# A helical minibinder against the basic face of a flavodoxin-like domain

A lone phenylalanine stood out at this binding site, an aromatic ring on a loop surrounded by arginines and lysines. It belonged to the target, a bacterial flavodoxin-like domain-containing protein, which was paired with variants of an 84-residue helical minibinder. All structures and binding outcomes described here were predicted by a computer model, and none was measured.

Target sequence: MFGKKKKALVIYHTKTGHTAEAAEAVARGLKAGKVDATVKSVSEARPDELEDYSIIAVGSPTRGARPARKVKSFIKGLDRKALKGKKATVFSAYAGFRGKATLRRLRRLLRRRGAKVVLRGVAVKAGAPLSLWKGPQASPEDVARLEELGRKLARKA

Starting binder: MPPLAERKRAKREESARERDEDLRELDEEFEEHVRENGPASPAIRREYRQMKRFTVRESAKSLRGTLADEVRDERAYRAARRAA

Computed backbone of the complex, before any changes:
């Protein structure tokens, strides 16, 4: 007897790999929560495949207190109800005063497309070494925060 | 389908709650900055005030769109019933 497994799509944009590594950490948390998680960049993800996923996580680097244009454009290109019925969260590669502004913008973008944003998200602090994004000796604390975001998202699903 | 007035009221309440949560988060973010760096410079204080105004403005803009969607859905619902 098999139970139906929920499916999650973790969508991100990255310039230097930092946000891609964060996306993988979130996906690990989702998988630990028994959710089938797929990770795609905004250039790989297609709007029509969103129908296959009940859970969405969106990540972006911070650029002038804003999400990257490619992430904003992907979400704005969706129909206004494209994310209806889906549970969502957000994450960003930079933290601090301006890092949380990016999370607030991403949440609004997702809500405008029908998503239920069930977790406020995680912004990785700017003062932390960026080694999480540039090497295997990433800060364990930053990785744990992102993995826990994924675990919490799985429990909220 | 709940009456249009009820749907609009629910959306206004939801929007206000989301706005207030965002404003609290922004206040907390500013307080954290001050704890870590000392009293905020005039430039940082100006930016904080601008971000608060932006939050309120964007919430109002988003709500207008959401309410327009509810009206559009009501018209579609009524049209579908007449066609049945």
């Amino acid at each position: 007897m098999f139970g139906k497994k929920k499916k999650a799509l973790v969508i991100y944009h990255t310039k230097t790999g930092h946000t891609a590594e964060a996306a993988e950490a979130v996906a690990r948390g989702l998988k630990a929560g028994k959710v089938d998680a797929t990770v795609k960049s905004v250039s790989e993800a297609r709007p029509d495949e969103l129908e296959d996923y009940s859970i969405i996580a969106v990540g972006s680097p911070t650029r002038g207190a804003r999400p990257a244009r490619k992430v904003k454009s992907f979400i704005k290109g969706l129909d206004r109800k494209a994310l209806k019925g889906k549970k969502a969260t957000v994450f960003s590669a930079y933290a601090g005063f301006r890092g949380k502004a990016t999370l607030r913008r991403l949440r609004r973008l997702l809500r405008r497309r029908g998503a239920k944003v069930v977790l406020r998200g995680v912004a990785v602090k700017a003062g932390a070494p960026l080694s999480l994004w540039k090497g295997p000796q990433a800060s364990p604390e930053d990785v744990a925060r992102l993995e826990e975001l994924g675990r919490k998202l799985a429990r909220k699903a | 389908m709940p009456p249009l007035a009820e749907r609009k009221r629910a959306k206004r309440e939801e929007s206000a709650r989301e706005r207030d949560e965002d404003l609290r988060e922004l206040d907390e973010e500013f307080e954290e900055h001050v704890r870590e760096n000392g009293p905020a410079s005039p430039a940082i204080r100006r930016e904080y005030r601008q971000m608060k105004r932006f939050t309120v403005r964007e919430s109002a803009k988003s709500l207008r769109g959401t309410l327009a969607d509810e009206v559009r859905d009501e018209r579609a619902y009524r049209a579908a019933r007449r066609a049945a």

The phenylalanine, F97, lay beside R98 and G99, just ahead of a target helix carrying K100, R104, R105, R107, R108, R111 and R112. The binder's first helix lined this basic stretch with mostly acidic side chains, while its second reached from target F97 to another loop bearing R80 and K81. Each mutant was built on, and compared with, the best design so far, called the template.

## The first helix at target K100 and R104

The first mutant carried E29L. Binder E29 had rested against target K100, hydrogen-bonded to its backbone and formed a salt bridge with R104. The swap was predicted to be harmful, and the binder could not be placed reliably. Leucine can neither accept a side-chain hydrogen bond nor pair with a charge, which probably explained the loss.

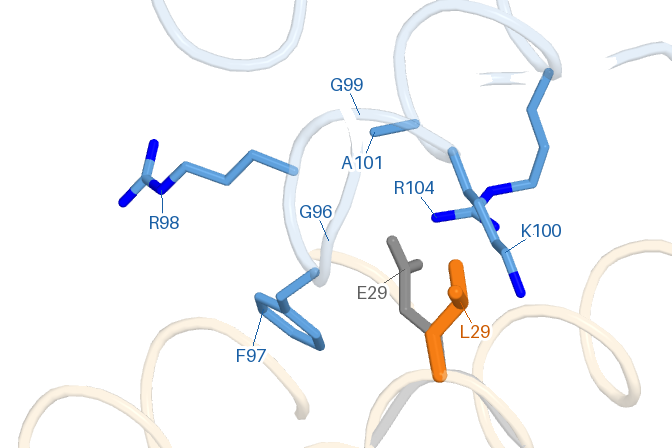
E29L laid onto the template's pose, with the old side chain gray, the new one orange, and target residues including K100 and R104 blue. In every panel, a dashed line is a polar contact in that particular model; the description keeps to bonds found in a majority of the models.

E25D and E29D shortened two binder glutamates together. Like E29, E25 had touched target K100 and paired with R104, and it also reached R107. This mutant scored below the template, and its binding position was uncertain. Both charges remained, so reach or geometry seemed to matter at one position at least.

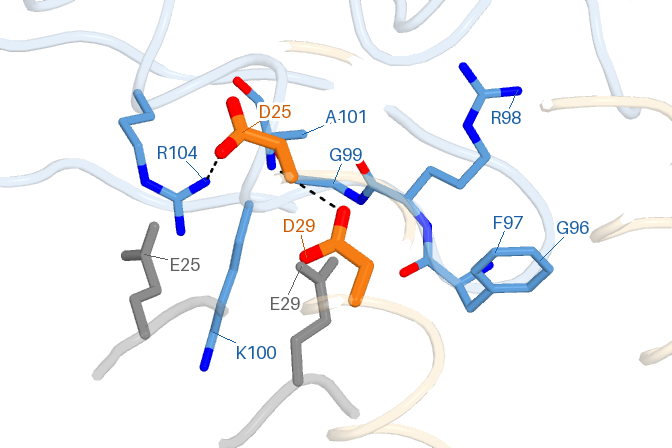
E25D and E29D near target F97, R98, K100 and R104.

L26Y and E29F put aromatic rings where binder L26 had leaned on target R104 and E29 had held K100 and R104. The pair was computed to be unfavorable. No dependable structure emerged, and either the added bulk or the missing carboxylate could have been responsible.

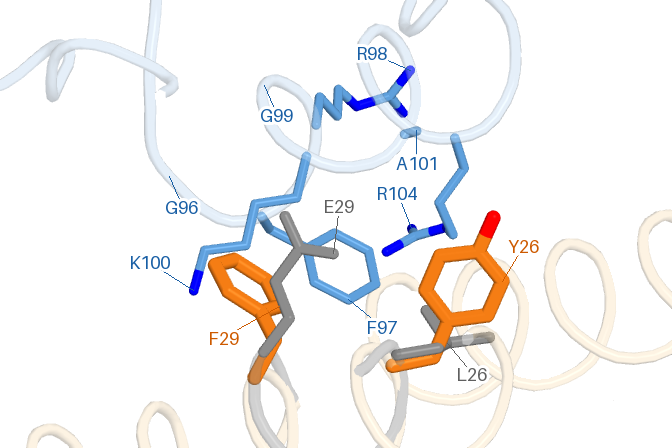
L26Y and E29F overlaid on the template's pose beside target K100, A101 and R104.

L26S and E29L changed the same neighbors of target R104, giving a small polar residue at 26 and a nonpolar one at 29. The mutant scored below the template and had no well-defined placement. E29L had been unfavorable alone, so this showed only that serine did not rescue it.

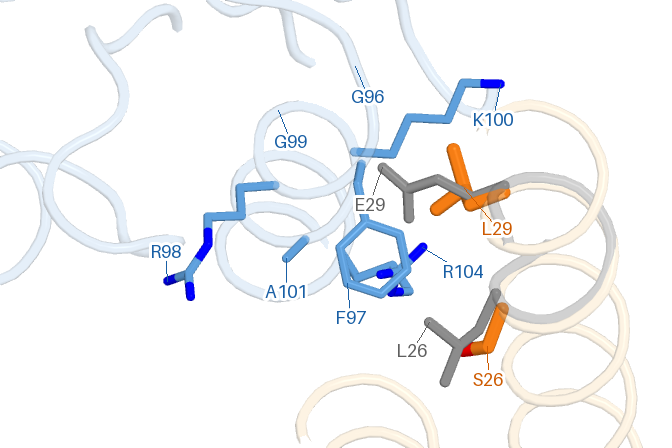
L26S and E29L set on the template's pose near target R98, K100 and R104.

## The second helix at target K81

G65N and D73K altered a binder glycine with no steady target contact and an aspartate that had paired with target K81. Together they were predicted to be harmful, leaving the starting design as the template. The complex was too uncertain to interpret, though lysine facing lysine would be expected to repel. The effect of G65N was not isolated.

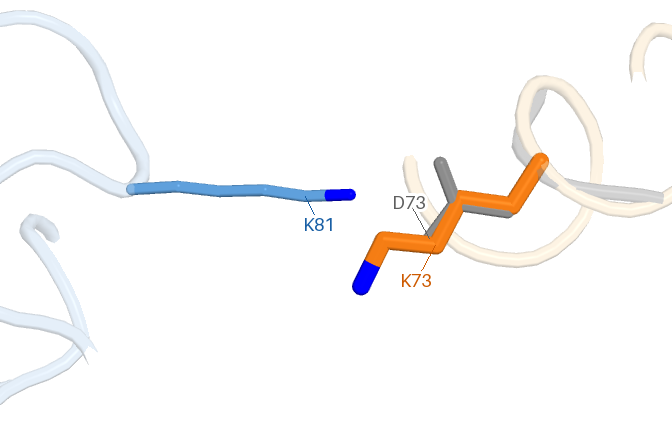
D73K superimposed on the template's pose next to target K81.

## Target R111 and the F97 loop

The next mutant combined E18L and M51D. Binder E18 had lain against target R111 and formed a salt bridge with it, while M51 only grazed A101 and R104. This design scored far above the start and became the template. L18 still touched R111, and D51 paired with target R98. Binder E29 also settled against R98, and I44 against F97. Replacing a loosely engaged methionine with an acid among arginines was a plausible cause, although this mutant alone could not separate the swaps.

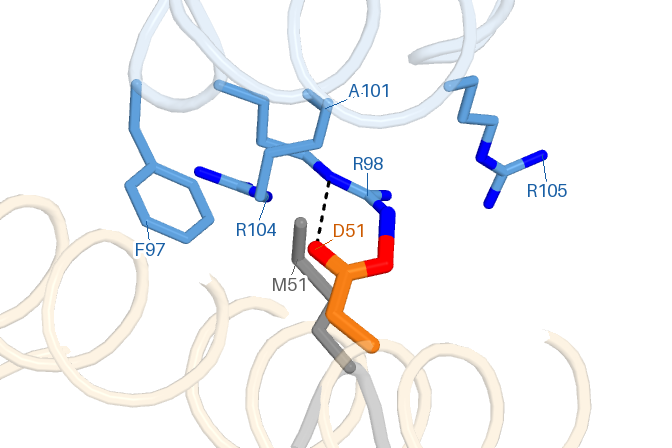
M51D among target F97, R98, A101, R104 and R105.

E25D and F30M followed. In the new template, binder E25 paired with target R104, R107 and R120 and touched K100, while F30 rested on F97. The combination was computed to be strongly unfavorable. D25 kept only the R120 salt bridge, M30 scarcely reached F97, and binder E29 lost its packing against R98. Both the shorter acid and the loss of contact between aromatic rings may have contributed.

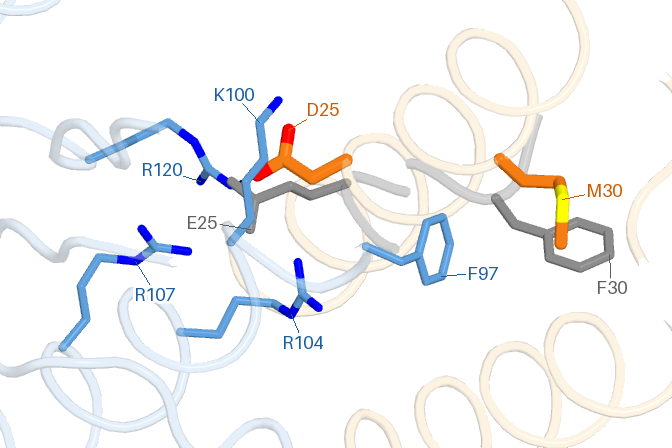
E25D and F30M with target F97, K100, R104, R107 and R120.

L18E and D51Q restored glutamate where leucine had touched target R111 and neutralized the acid paired with R98. The mutant scored below the template. E18 regained its salt bridge, but Q51 made only a hydrogen bond to target R104, and binder E29 again stopped packing on R98. This suggested that an amide was a poor substitute for a negative charge at 51.

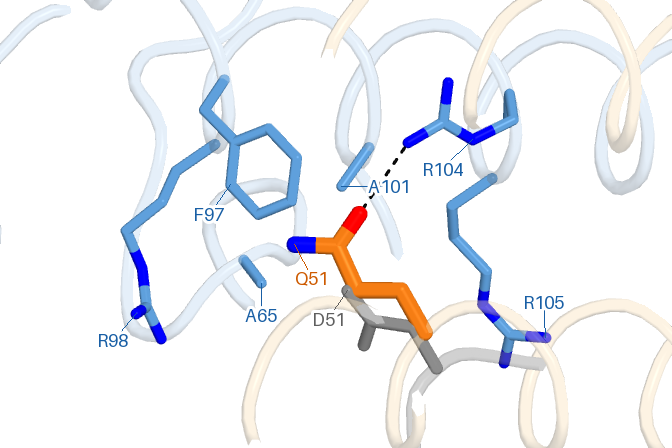
D51Q beside target R98, A101, R104 and R105.

## The second helix at target R105 and R80

F54D replaced a binder ring that had lain against target R105. The swap was predicted to be helpful and was carried forward. D54 formed a salt bridge with R105, and binder E58, a helical turn away, gained bridges to target R66, R105 and R108. The small acid probably complemented the arginine better than the ring had, and may have made room for E58 to engage.

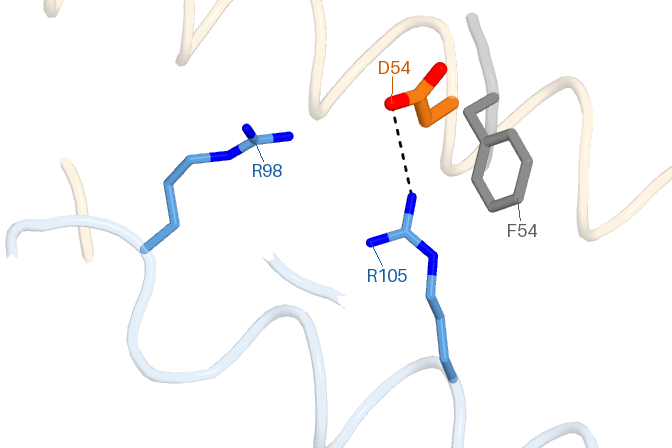
F54D with target R98 and R105.

D69Y changed a binder aspartate that touched target R80 and paired with R112. The mutant scored far below the template. Y69 still touched R80, but the R112 bridge disappeared, the binder shifted, and E58 lost its bridges to R66, R105 and R108. D69 therefore appeared to help hold the second helix in position, supporting contacts several turns away.

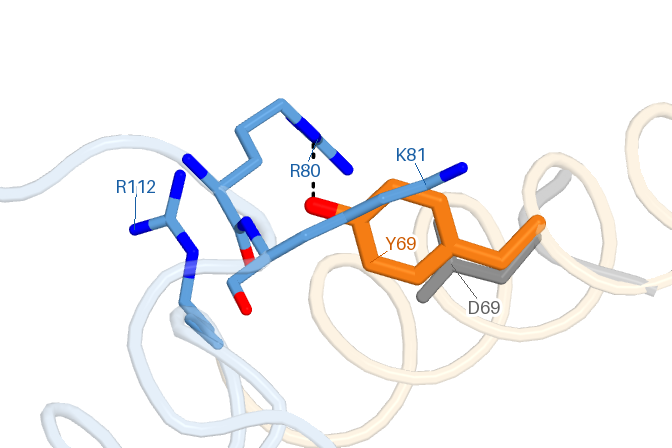
D69Y near target R80, K81 and R112, with the template binder laid onto the mutant's pose.

## Both helices around target R104

L26V and D51E trimmed the binder leucine lying on target R104 and lengthened the acid paired with R98. The mutant was computed to be favorable and became the template. V26 still touched R104, while E51 packed against R98 and R104 and formed salt bridges with both and with R105. Binder E47 engaged F97 and R98, and D54 reached R66, although S62 lost contact with R108. Glutamate's extra methylene likely gave access to more of the arginine cluster, but a contribution from valine could not be excluded.

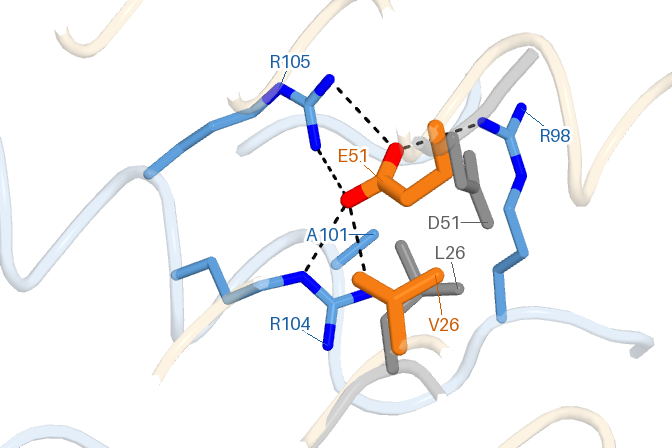
L26V and D51E around target R98, A101, R104 and R105.

## The edges at target R111 and F97

L18Y enlarged the binder side chain resting on target R111, and its companion I44V shrank one resting on F97. The pair was predicted to be harmless, scoring about level with the template, which was retained. Both contacts persisted, suggesting some tolerance for size at these positions.

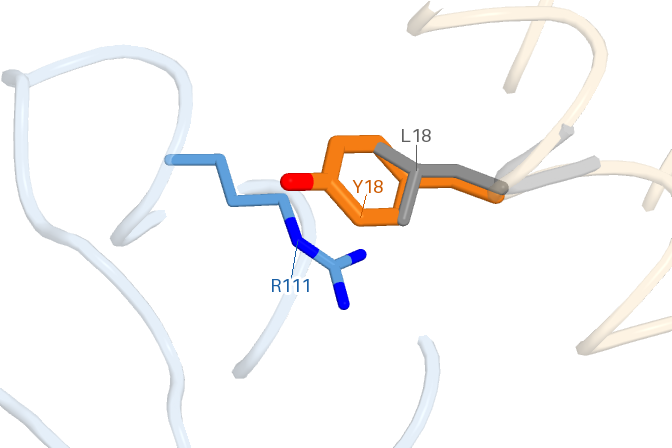
L18Y against target R111.

L18E was then made alone, again replacing the leucine on target R111. It was computed to be roughly neutral, and the template kept L18. E18 both touched R111 and paired with it, and binder S62 regained contact with R108. The added salt bridge brought no clear benefit, perhaps because water competed for the charges. By inference, the earlier mutants that changed both 18 and 51 owed their outcomes mainly to 51.

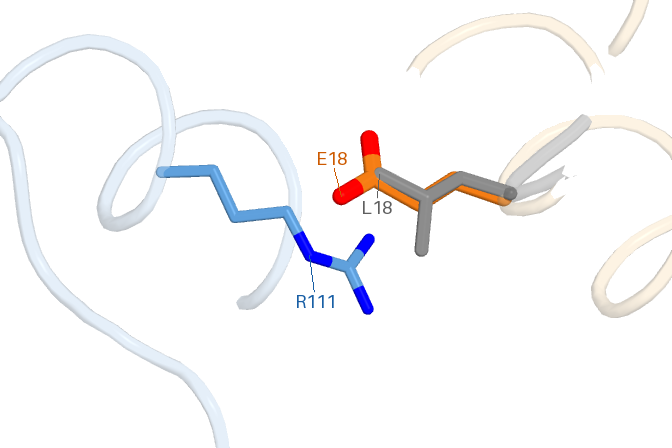
L18E beside target R111.

## Across the arginine-rich face

E25W and D69Y exchanged two binder acids for aromatics. E25 had touched target K100 and paired with R104, R107 and R120, while D69 paired with R80 and R112. The swaps were predicted to be very harmful. W25 lay against R107 and R120, and Y69 against R80, without salt bridges. Binder E21 and D22 also lost R120, and V26 left R104. New contacts, including binder E28 with R120 and E32 with K100, evidently did not compensate. Because D69Y had been very harmful alone, the share due to tryptophan remained unknown.

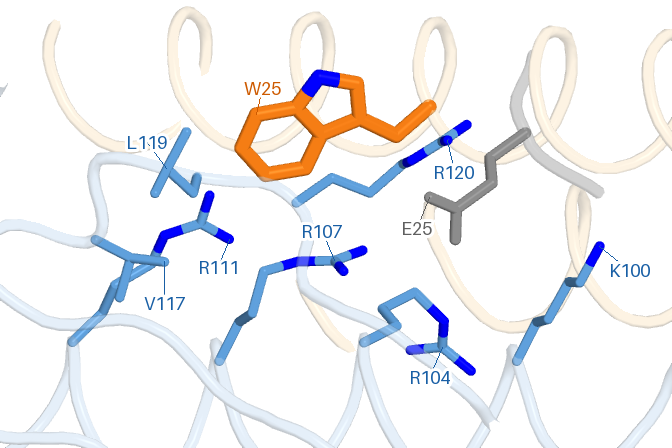
E25W among target K100, R104, R107 and R120.

E29Y and E51W replaced binder glutamates that had both touched target R98 and paired with R104. E29 had also hydrogen-bonded to the backbone of G99 and K100, and E51 had bridged to R98 and R105. The mutant scored far below the template, with no trustworthy binding arrangement. Bulky neutral rings probably could not reproduce this polar network, though neither swap could be blamed individually.

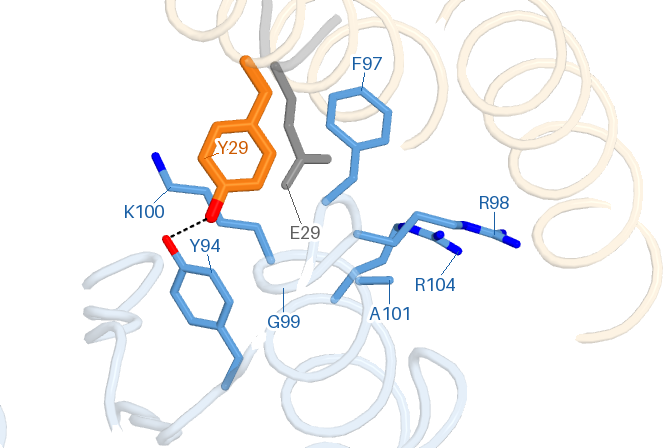
E29Y placed on the template's pose near target R98, G99, K100 and R104.

## What the target wanted from a binder

The best design was the template established by L26V and D51E. It differed from the start by E18L, L26V, M51E and F54D, scored far above it, and had a confidently predicted interface.

Final binder: MPPLAERKRAKREESARLRDEDLREVDEEFEEHVRENGPASPAIRREYRQEKRDTVRESAKSLRGTLADEVRDERAYRAARRAA

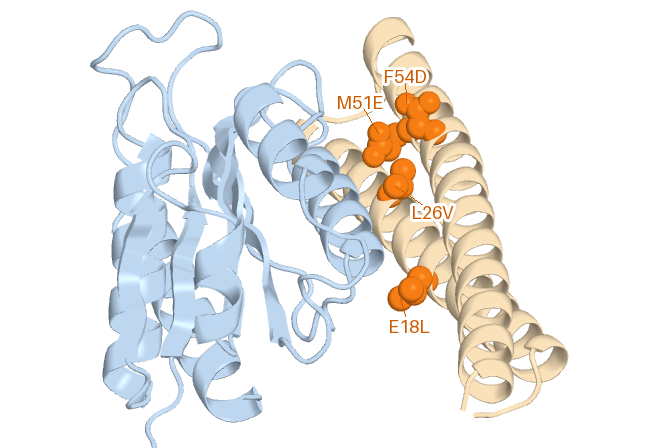
The final complex, with the target pale blue, the binder pale orange, and side chains that differ from the start as orange spheres.

The predictions favored acids placed to reach the target's arginines. On the binder's first helix, these were E25 facing R104, R107 and R120, and E29 joining R104 to the backbone of G99 and K100. On the second, they were E51 among R98, R104 and R105, D54 facing R66 and R105, and D69 between R80 and R112. Binder E21, D22, E47, E58 and D73 extended the modelled network, while F30, H33 and I44 packed around target F97, though none was tested alone. Position 18 accepted leucine, tyrosine or glutamate, and valine served at 26.

The predictions disfavored mutants that shortened the glutamates at 25 and 29, put leucine at 29, replaced the acids at 25, 29, 51 or 69 with aromatics, neutralized 51, or set a lysine opposite target K81. The evidence was most direct at 29 and 69, where a single swap removing the carboxylate was enough to weaken predicted binding.